Fitting a nanobody to a VOC family protein

How does a binder grip a surface that is partly greasy and partly polar? The site on this target, a VOC family protein from Bacteroidota, mixes the two. Its strands carry leucines and isoleucines among histidine, serine and glutamate, while nearby loops offer proline and methionine. A binder has to cover the nonpolar patches without stranding polar groups away from water.

The target sequence is: MAQINAYLTFAGKCREAMTFYRECLGGELEFIVIEDSPMAGHFPAELQKSILHSSLAKGNLILLATDMTGPDGMVKGNNVSLSVTCDSEAEMNDYFSALSAGGKVTYPLEDFFAGRMGSLVDKFGMYWSVYYDKKSGQ

The starting nanobody is: EVQLVESGGGLVQTGGSLRLSCTASGSNVDLTPEGWYRQVPGTQYELVAGILRLGLLLYEDSVKGRFTISRDNAKNTLYLQMNSLKPEDTGMYYCAGVDPIRVKWSWGQGTQVTVSS

In silico complex, binder last:
Amino acid sequence: MAQINAYLTFAGKCREAMTFYRECLGGELEFIVIEDSPMAGHFPAELQKSILHSSLAKGNLILLATDMTGPDGMVKGNNVSLSVTCDSEAEMNDYFSALSAGGKVTYPLEDFFAGRMGSLVDKFGMYWSVYYDKKSGQ
Amino acid sequence: EVQLVESGGGLVQTGGSLRLSCTASGSNVDLTPEGWYRQVPGTQYELVAGILRLGLLLYEDSVKGRFTISRDNAKNTLYLQMNSLKPEDTGMYYCAGVDPIRVKWSWGQGTQVTVSS
Repeated sequence: MAQINAYLTFAGKCREAMTFYRECLGGELEFIVIEDSPMAGHFPAELQKSILHSSLAKGNLILLATDMTGPDGMVKGNNVSLSVTCDSEAEMNDYFSALSAGGKVTYPLEDFFAGRMGSLVDKFGMYWSVYYDKKSGQ
Repeated sequence: EVQLVESGGGLVQTGGSLRLSCTASGSNVDLTPEGWYRQVPGTQYELVAGILRLGLLLYEDSVKGRFTISRDNAKNTLYLQMNSLKPEDTGMYYCAGVDPIRVKWSWGQGTQVTVSS
């Protein structure tokens, strides 16, 4: 069965960002570092600590990330955001507060007809929506 | 479970060509072969050529201009076109990739390339 996974590019900040996301969301974090890989000898010294692949997993919450860029480098945009649907209002408040630390709240947590939602840009420039579905509480 | 299966090795004279293929088989949709490696005497693996997720190409200096790596995503197959072969290209060639979710390397069993002078 096909799935969609978020695969983030940080161009040097992957370890810092993914560690931050584990602190915010919890889960199991794993890295493959260039220097510990069989391809280490083909990377310059300044890239030896770079993250080839990483995964943060907590149940159905899966984030993948790398420091490896393509030929065009990395361009940050605003056309994609990551949406987190929380199991409780307390979880929503905790995630929203943690993810927004050092970043910018773009829409504060507010009620709407189906639940509560807020939006932010985190300190690494990633766009988030944090959502609590009121019907899941019933 | 995912297996990487190499083919295309063989005996060839100096100046000849070979095309190696590596196909990922199994039900794991997350594993994509990323590189070709050669085992150096003394148990070291050396990257010969690689294609990273966003298209970055890597080549060992000694093969640049002679070898070309490519990928056919529809067939989940990684290729290594080896031209102008030299005796020093002789070795066991392995295909490898990373399961990004398990963060674990998968290796093929290898295919022998022998270049006679």

Numbering is sequential along each chain, not by an antibody scheme. The structures and binding outcomes here are all computer predictions, not measurements. Each variant is built on the working design, the best so far, and compared with it.

Is a variant with L to W at position 52 in CDR2 and V to W at position 98 in CDR3 worse at binding? Yes, it is predicted to be far worse. Binder L52 rests against target M39 and M68, and binder V98 against target I32 and H53. With both tryptophans, no reliable bound structure emerges. Crowding is plausible, but neither substitution can be blamed individually.

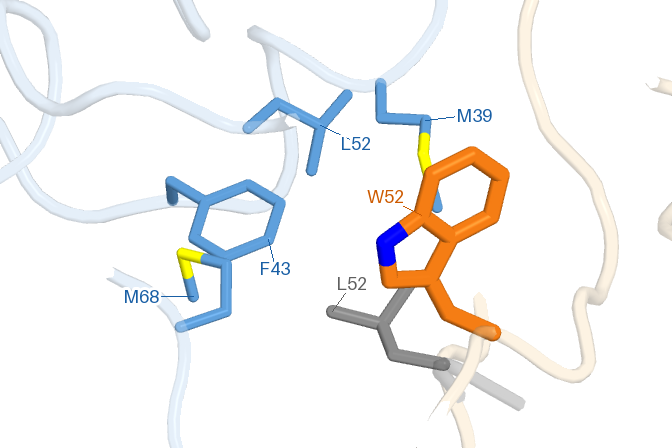
L to W at binder position 52 near target M39, F43, L52 and M68, with the old side chain gray, the new one orange and target residues blue. Each close-up shows one of several predicted models, with close polar atoms joined by dashes; the discussion ignores those that don't recur across predictions.

With W to D at position 105 in CDR3, does the binder become less sticky? Yes, much less sticky in the prediction. The tryptophan lies against target P38 and L52, whereas the aspartate variant has no convincing placement. A small, charged group is probably a poor cover for this nonpolar patch.

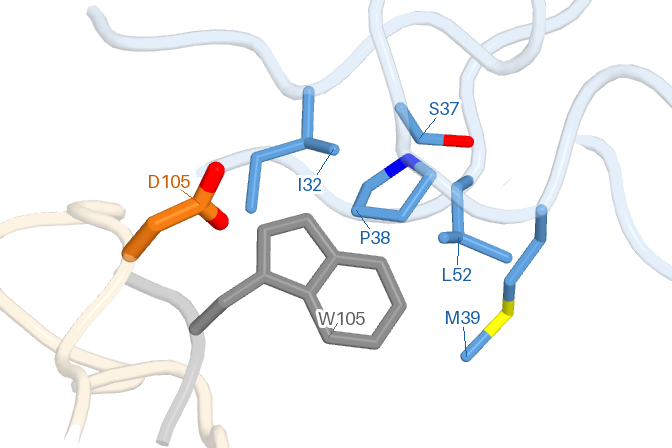
W to D at binder position 105, with target I32, P38, M39 and L52.

Does V to N at position 98 alone sacrifice binding strength? Yes, predicted strength falls sharply. The valine's fit against target I32 and H53 gives way to an uncertain complex. Asparagine is similar in size, which suggests that the trouble is its polar amide.

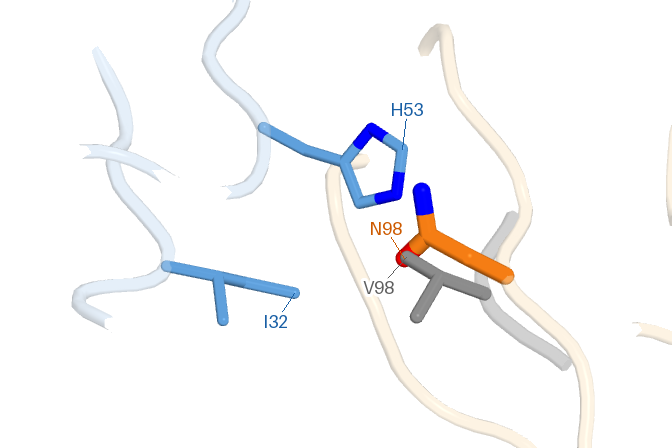
V to N at binder position 98, with target I32 and H53.

Suppose D to E at position 30 in CDR1 and V to R at position 103 in CDR3 are introduced together. What happens? Binding would probably weaken greatly. Binder D30 has no lasting contact, while binder V103 sits against target E30, F31, I32 and S55. The variant finds no dependable docking. Arginine could in principle pair with the target's glutamate, but it may be too long here, and its effect cannot be separated from the other substitution.

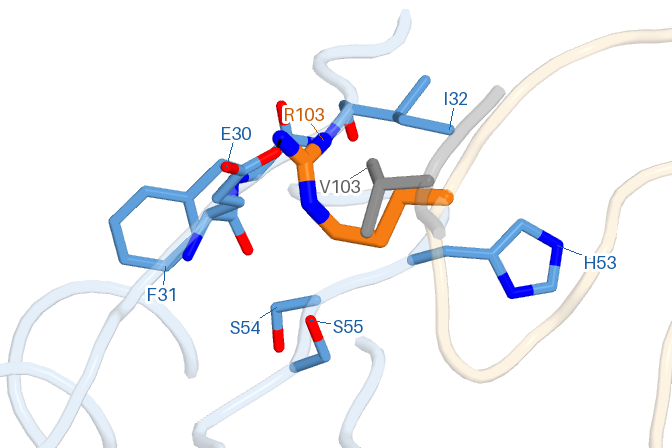
V to R at binder position 103, with target E30, F31, I32 and S55.

True or false: I to N at position 101 in CDR3 costs some binding. True, predicted binding is lost. The isoleucine only grazes target S55 and L64, yet with asparagine the complex becomes uncertain. Such light contact does not readily explain the loss.

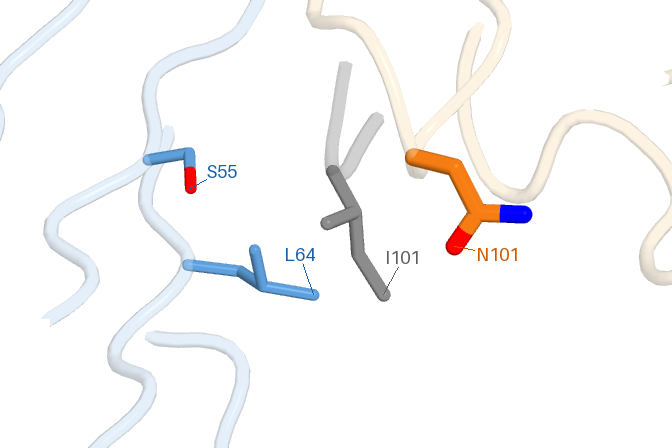
I to N at binder position 101, with target S55 and L64.

If P to N is made at position 33 in CDR1, does binding suffer? No, it is predicted to improve greatly. The proline has no consistent contact, but the asparagine reaches target L52. Binder W105 also gains target M39, while binder V103 loses target F31. Removing proline's backbone constraint may let the loop settle better. This variant becomes the working design.

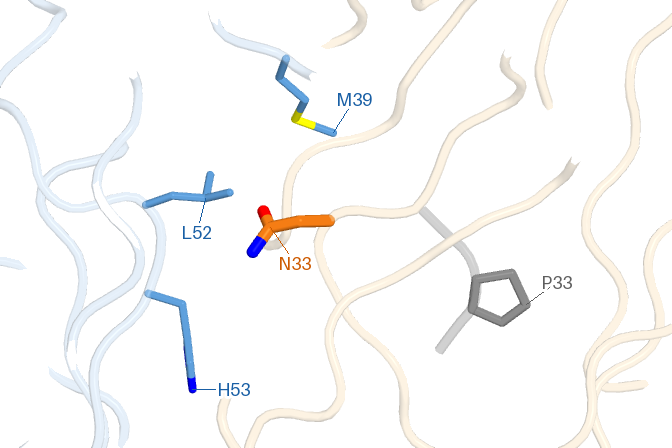
P to N at binder position 33, with the old binder laid onto the new pose beside target M39, L52 and H53.

Is a variant with R to K at position 53 in CDR2 and P to L at position 100 in CDR3 a worse binder? No, it is predicted to be about equivalent. Lysine leans on target Y7 as arginine does. Leucine keeps the proline's backbone hydrogen bond to target H53 and adds side-chain contact with target Y7, H53 and L64. Other contacts come and go, including losses at target M39 and M68, so the changes may cancel. Neither substitution is kept.

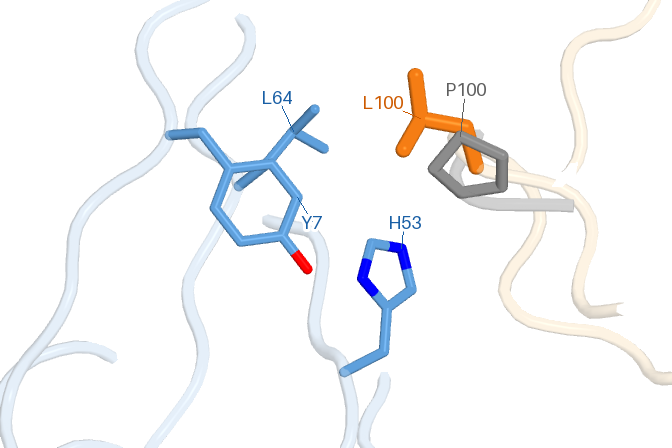
P to L at binder position 100, with target Y7, H53 and L64.

With V to L at position 103, does the binder become less sticky? Yes, far less sticky by the computation. Valine now touches target E30, I32 and H53, and leucine extends this to F31, S54 and S55. However, binder V98 loses target H53, and binder W105 loses target M39 and L52. The larger side chain seems to gain its contacts by displacing its neighbors.

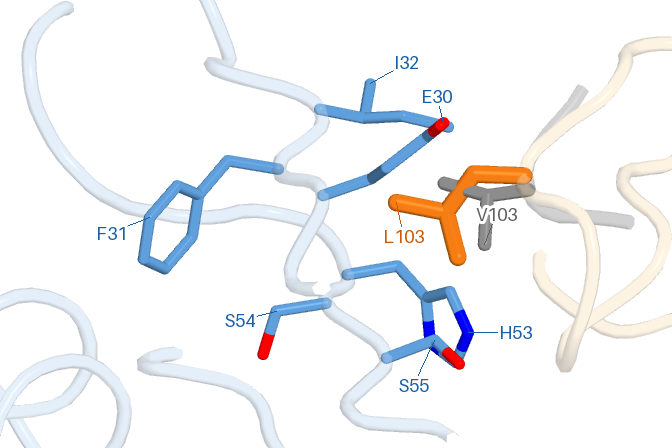
V to L at binder position 103, with target E30, F31, I32, H53, S54 and S55.

Does P to H at position 100 sacrifice binding strength? Yes, modelled strength drops. Histidine preserves the backbone hydrogen bond to target H53 and adds contact with target L64, so the contacts offer no clear cause. A polar ring may simply be less welcome beside that leucine.

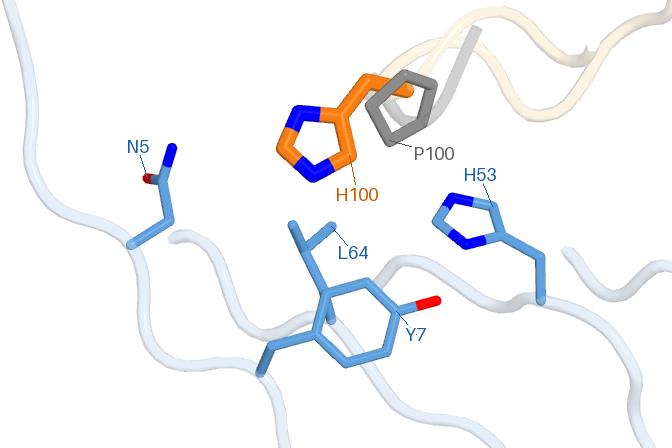
P to H at binder position 100, with target Y7, H53 and L64.

Suppose V to Y is introduced at position 103. What happens to binding? It would probably weaken severely. Valine fits against target E30, I32 and H53, but the tyrosine variant has no credible bound arrangement. Together with the leucine result, this suggests little spare room against these strands.

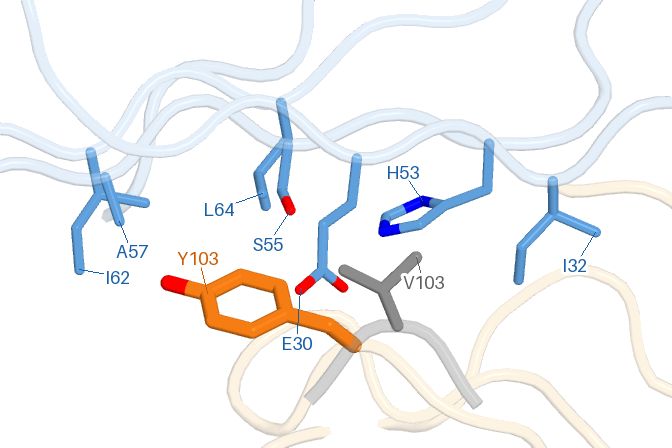
V to Y at binder position 103, with target E30, I32, H53 and S55.

True or false: R to H at position 53 costs some binding. False, it gains binding in the prediction. Both side chains meet target Y7, and binder I101 now also touches target I62. A compact ring may suit the tyrosine better than a long, charged chain does. Histidine joins the working design.

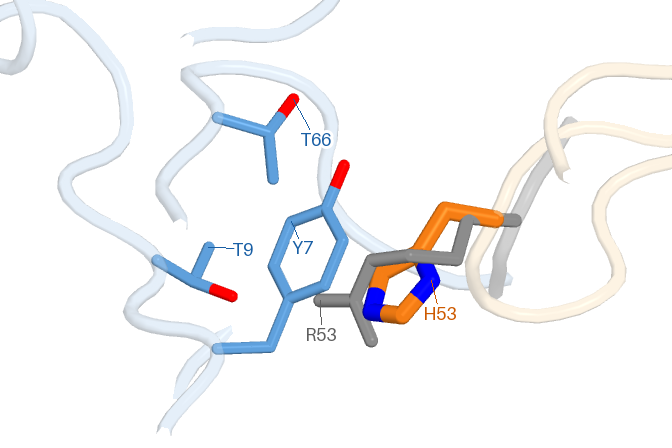
R to H at binder position 53, with target Y7, T9 and T66.

If L to N is made at position 54 in CDR2, does binding suffer? No, it is expected to hold steady. Leucine rests on target T69, and asparagine instead hydrogen bonds to that residue's backbone. Binder H53 gains target T66, and the backbone of binder I101 bonds to target S55. These additions bring no clear benefit, and the working design is unchanged.

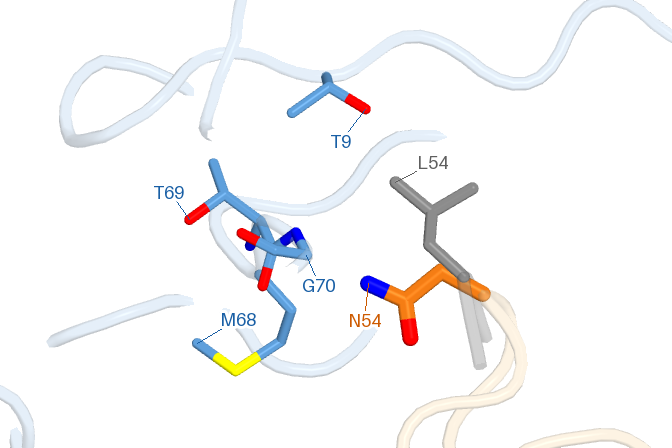
L to N at binder position 54, with target M68, T69 and G70.

Is the variant with L to R at position 54 worse at binding? No, it is predicted to be roughly equivalent. Arginine keeps the leucine's contact with target T69 and adds a hydrogen bond to target T9. The position accepts very different chemistries, perhaps because it stays partly exposed to water. Leucine remains in place.

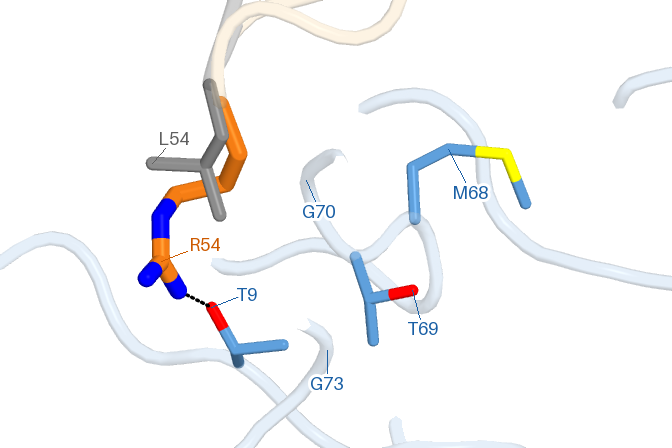
L to R at binder position 54, with target T9 and T69.

With L to N at position 54 and V to A at position 103, does the binder become less sticky? No, it is predicted to become stickier. The asparagine only brushes target M68, T69 and G70. The alanine keeps target E30 but gives up the valine's contacts with I32, H53 and S55. Because the asparagine alone makes little difference, the gain probably comes from alanine relieving crowding, though the two could cooperate. Both are carried forward.

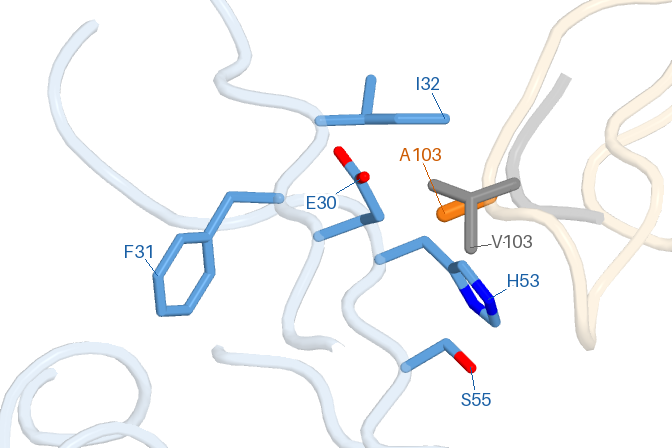
V to A at binder position 103, with target E30, I32, H53 and S55.

Does W to L at position 105 sacrifice binding strength? Yes, computed strength declines. Tryptophan now spans target I32, P38, M39 and L52, while leucine reaches only P38. Being nonpolar is apparently not enough without the breadth of a ring.

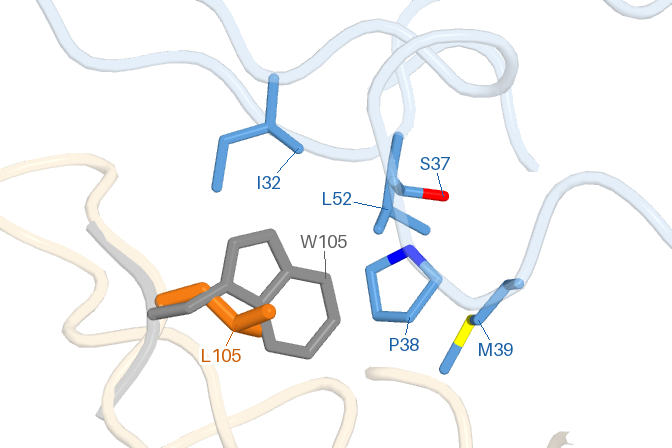
W to L at binder position 105, with target I32, P38, M39 and L52.

Suppose P to T at position 100 and A to H at position 103 are introduced together. What happens? Binding would probably weaken a great deal. Threonine touches target H53 but lacks the proline's backbone hydrogen bond to it. Histidine keeps the alanine's contact with target E30 and bonds to target S55, while binder I101 loses both S55 and I62 on the target. Bulk at 103 is again a suspect, but either substitution could be responsible.

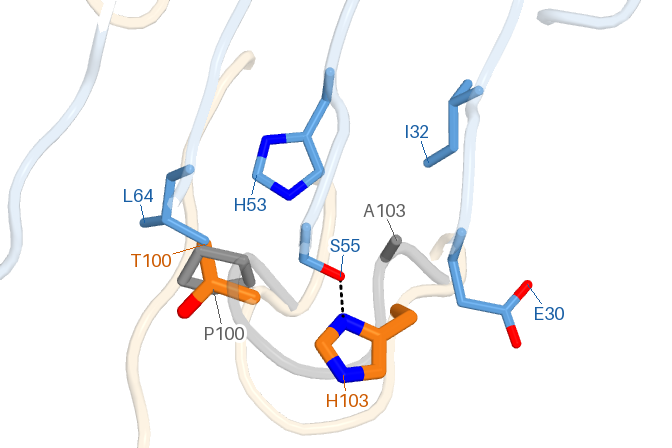
P to T at binder position 100 and A to H at position 103, with target E30, H53, S55 and L64.

True or false: W to Y at position 105 costs some binding. False, predicted binding is retained. Tyrosine loses target M39 but still covers I32, P38 and L52, which supports the idea that this patch needs a broad aromatic face. With no clear gain, tryptophan stays.

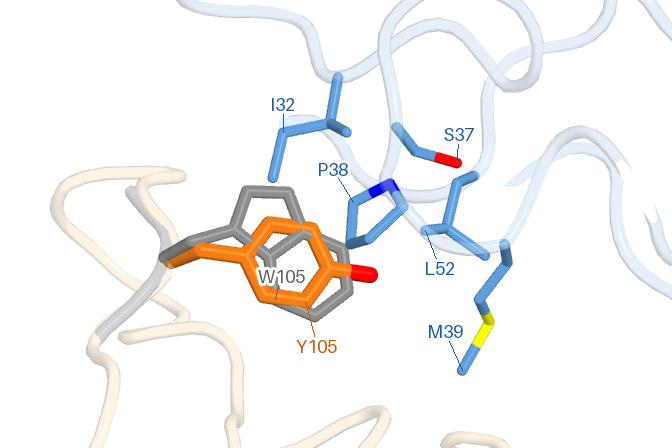
W to Y at binder position 105, with target I32, P38, M39 and L52.

If L to M is made at position 52, does binding suffer? No, it is predicted to hold steady. Leucine touches target M39, and methionine reaches both M39 and M68, with binder H53 also meeting target M68. A flexible nonpolar side chain seems to serve about as well as leucine, so the working design is unchanged.

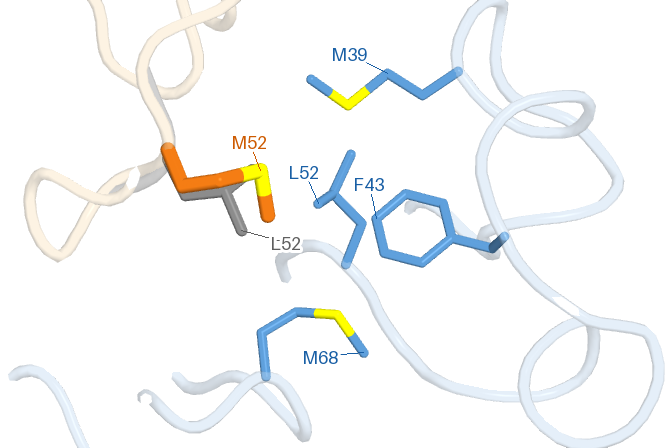
L to M at binder position 52, with target M39, F43 and M68.

The best design overall carries P to N at position 33, R to H at position 53, L to N at position 54 and V to A at position 103. It is predicted to bind far better than the starting nanobody, with a confidently modelled interface.

Its sequence is: EVQLVESGGGLVQTGGSLRLSCTASGSNVDLTNEGWYRQVPGTQYELVAGILHNGLLLYEDSVKGRFTISRDNAKNTLYLQMNSLKPEDTGMYYCAGVDPIRAKWSWGQGTQVTVSS

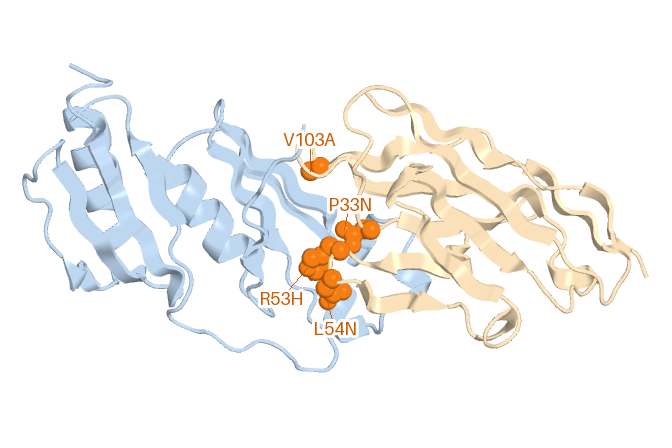
The whole final complex, with the target pale blue, the binder pale orange and side chains that differ from the start as orange spheres.

What does this target want? The predictions favor a broad aromatic, tryptophan or tyrosine, at binder position 105, over the nonpolar patch around target I32, P38 and L52. In the same loop they favor valine at 98 against target I32 and H53, and a very small residue at 103 beside target E30. Binder P100 and I101 are worth keeping, with their backbones hydrogen bonded to target H53 and S55.

Outside CDR3, the predictions favor asparagine over proline at binder position 33, histidine at 53 against target Y7, and leucine or methionine at 52 against target M39. Position 54 is permissive. Binder Y37 and W107 meet target P38, and binder L47 and L58 meet the region around target H42, though no variant tests these contacts.

The predictions argue against bulk at binder position 103, asparagine at 98 or 101, histidine at 100, and a smaller, nonaromatic side chain at 105. Extra contacts alone are a poor guide on this surface, where the modelled binding seems to depend more on each side chain leaving its neighbors room to fit.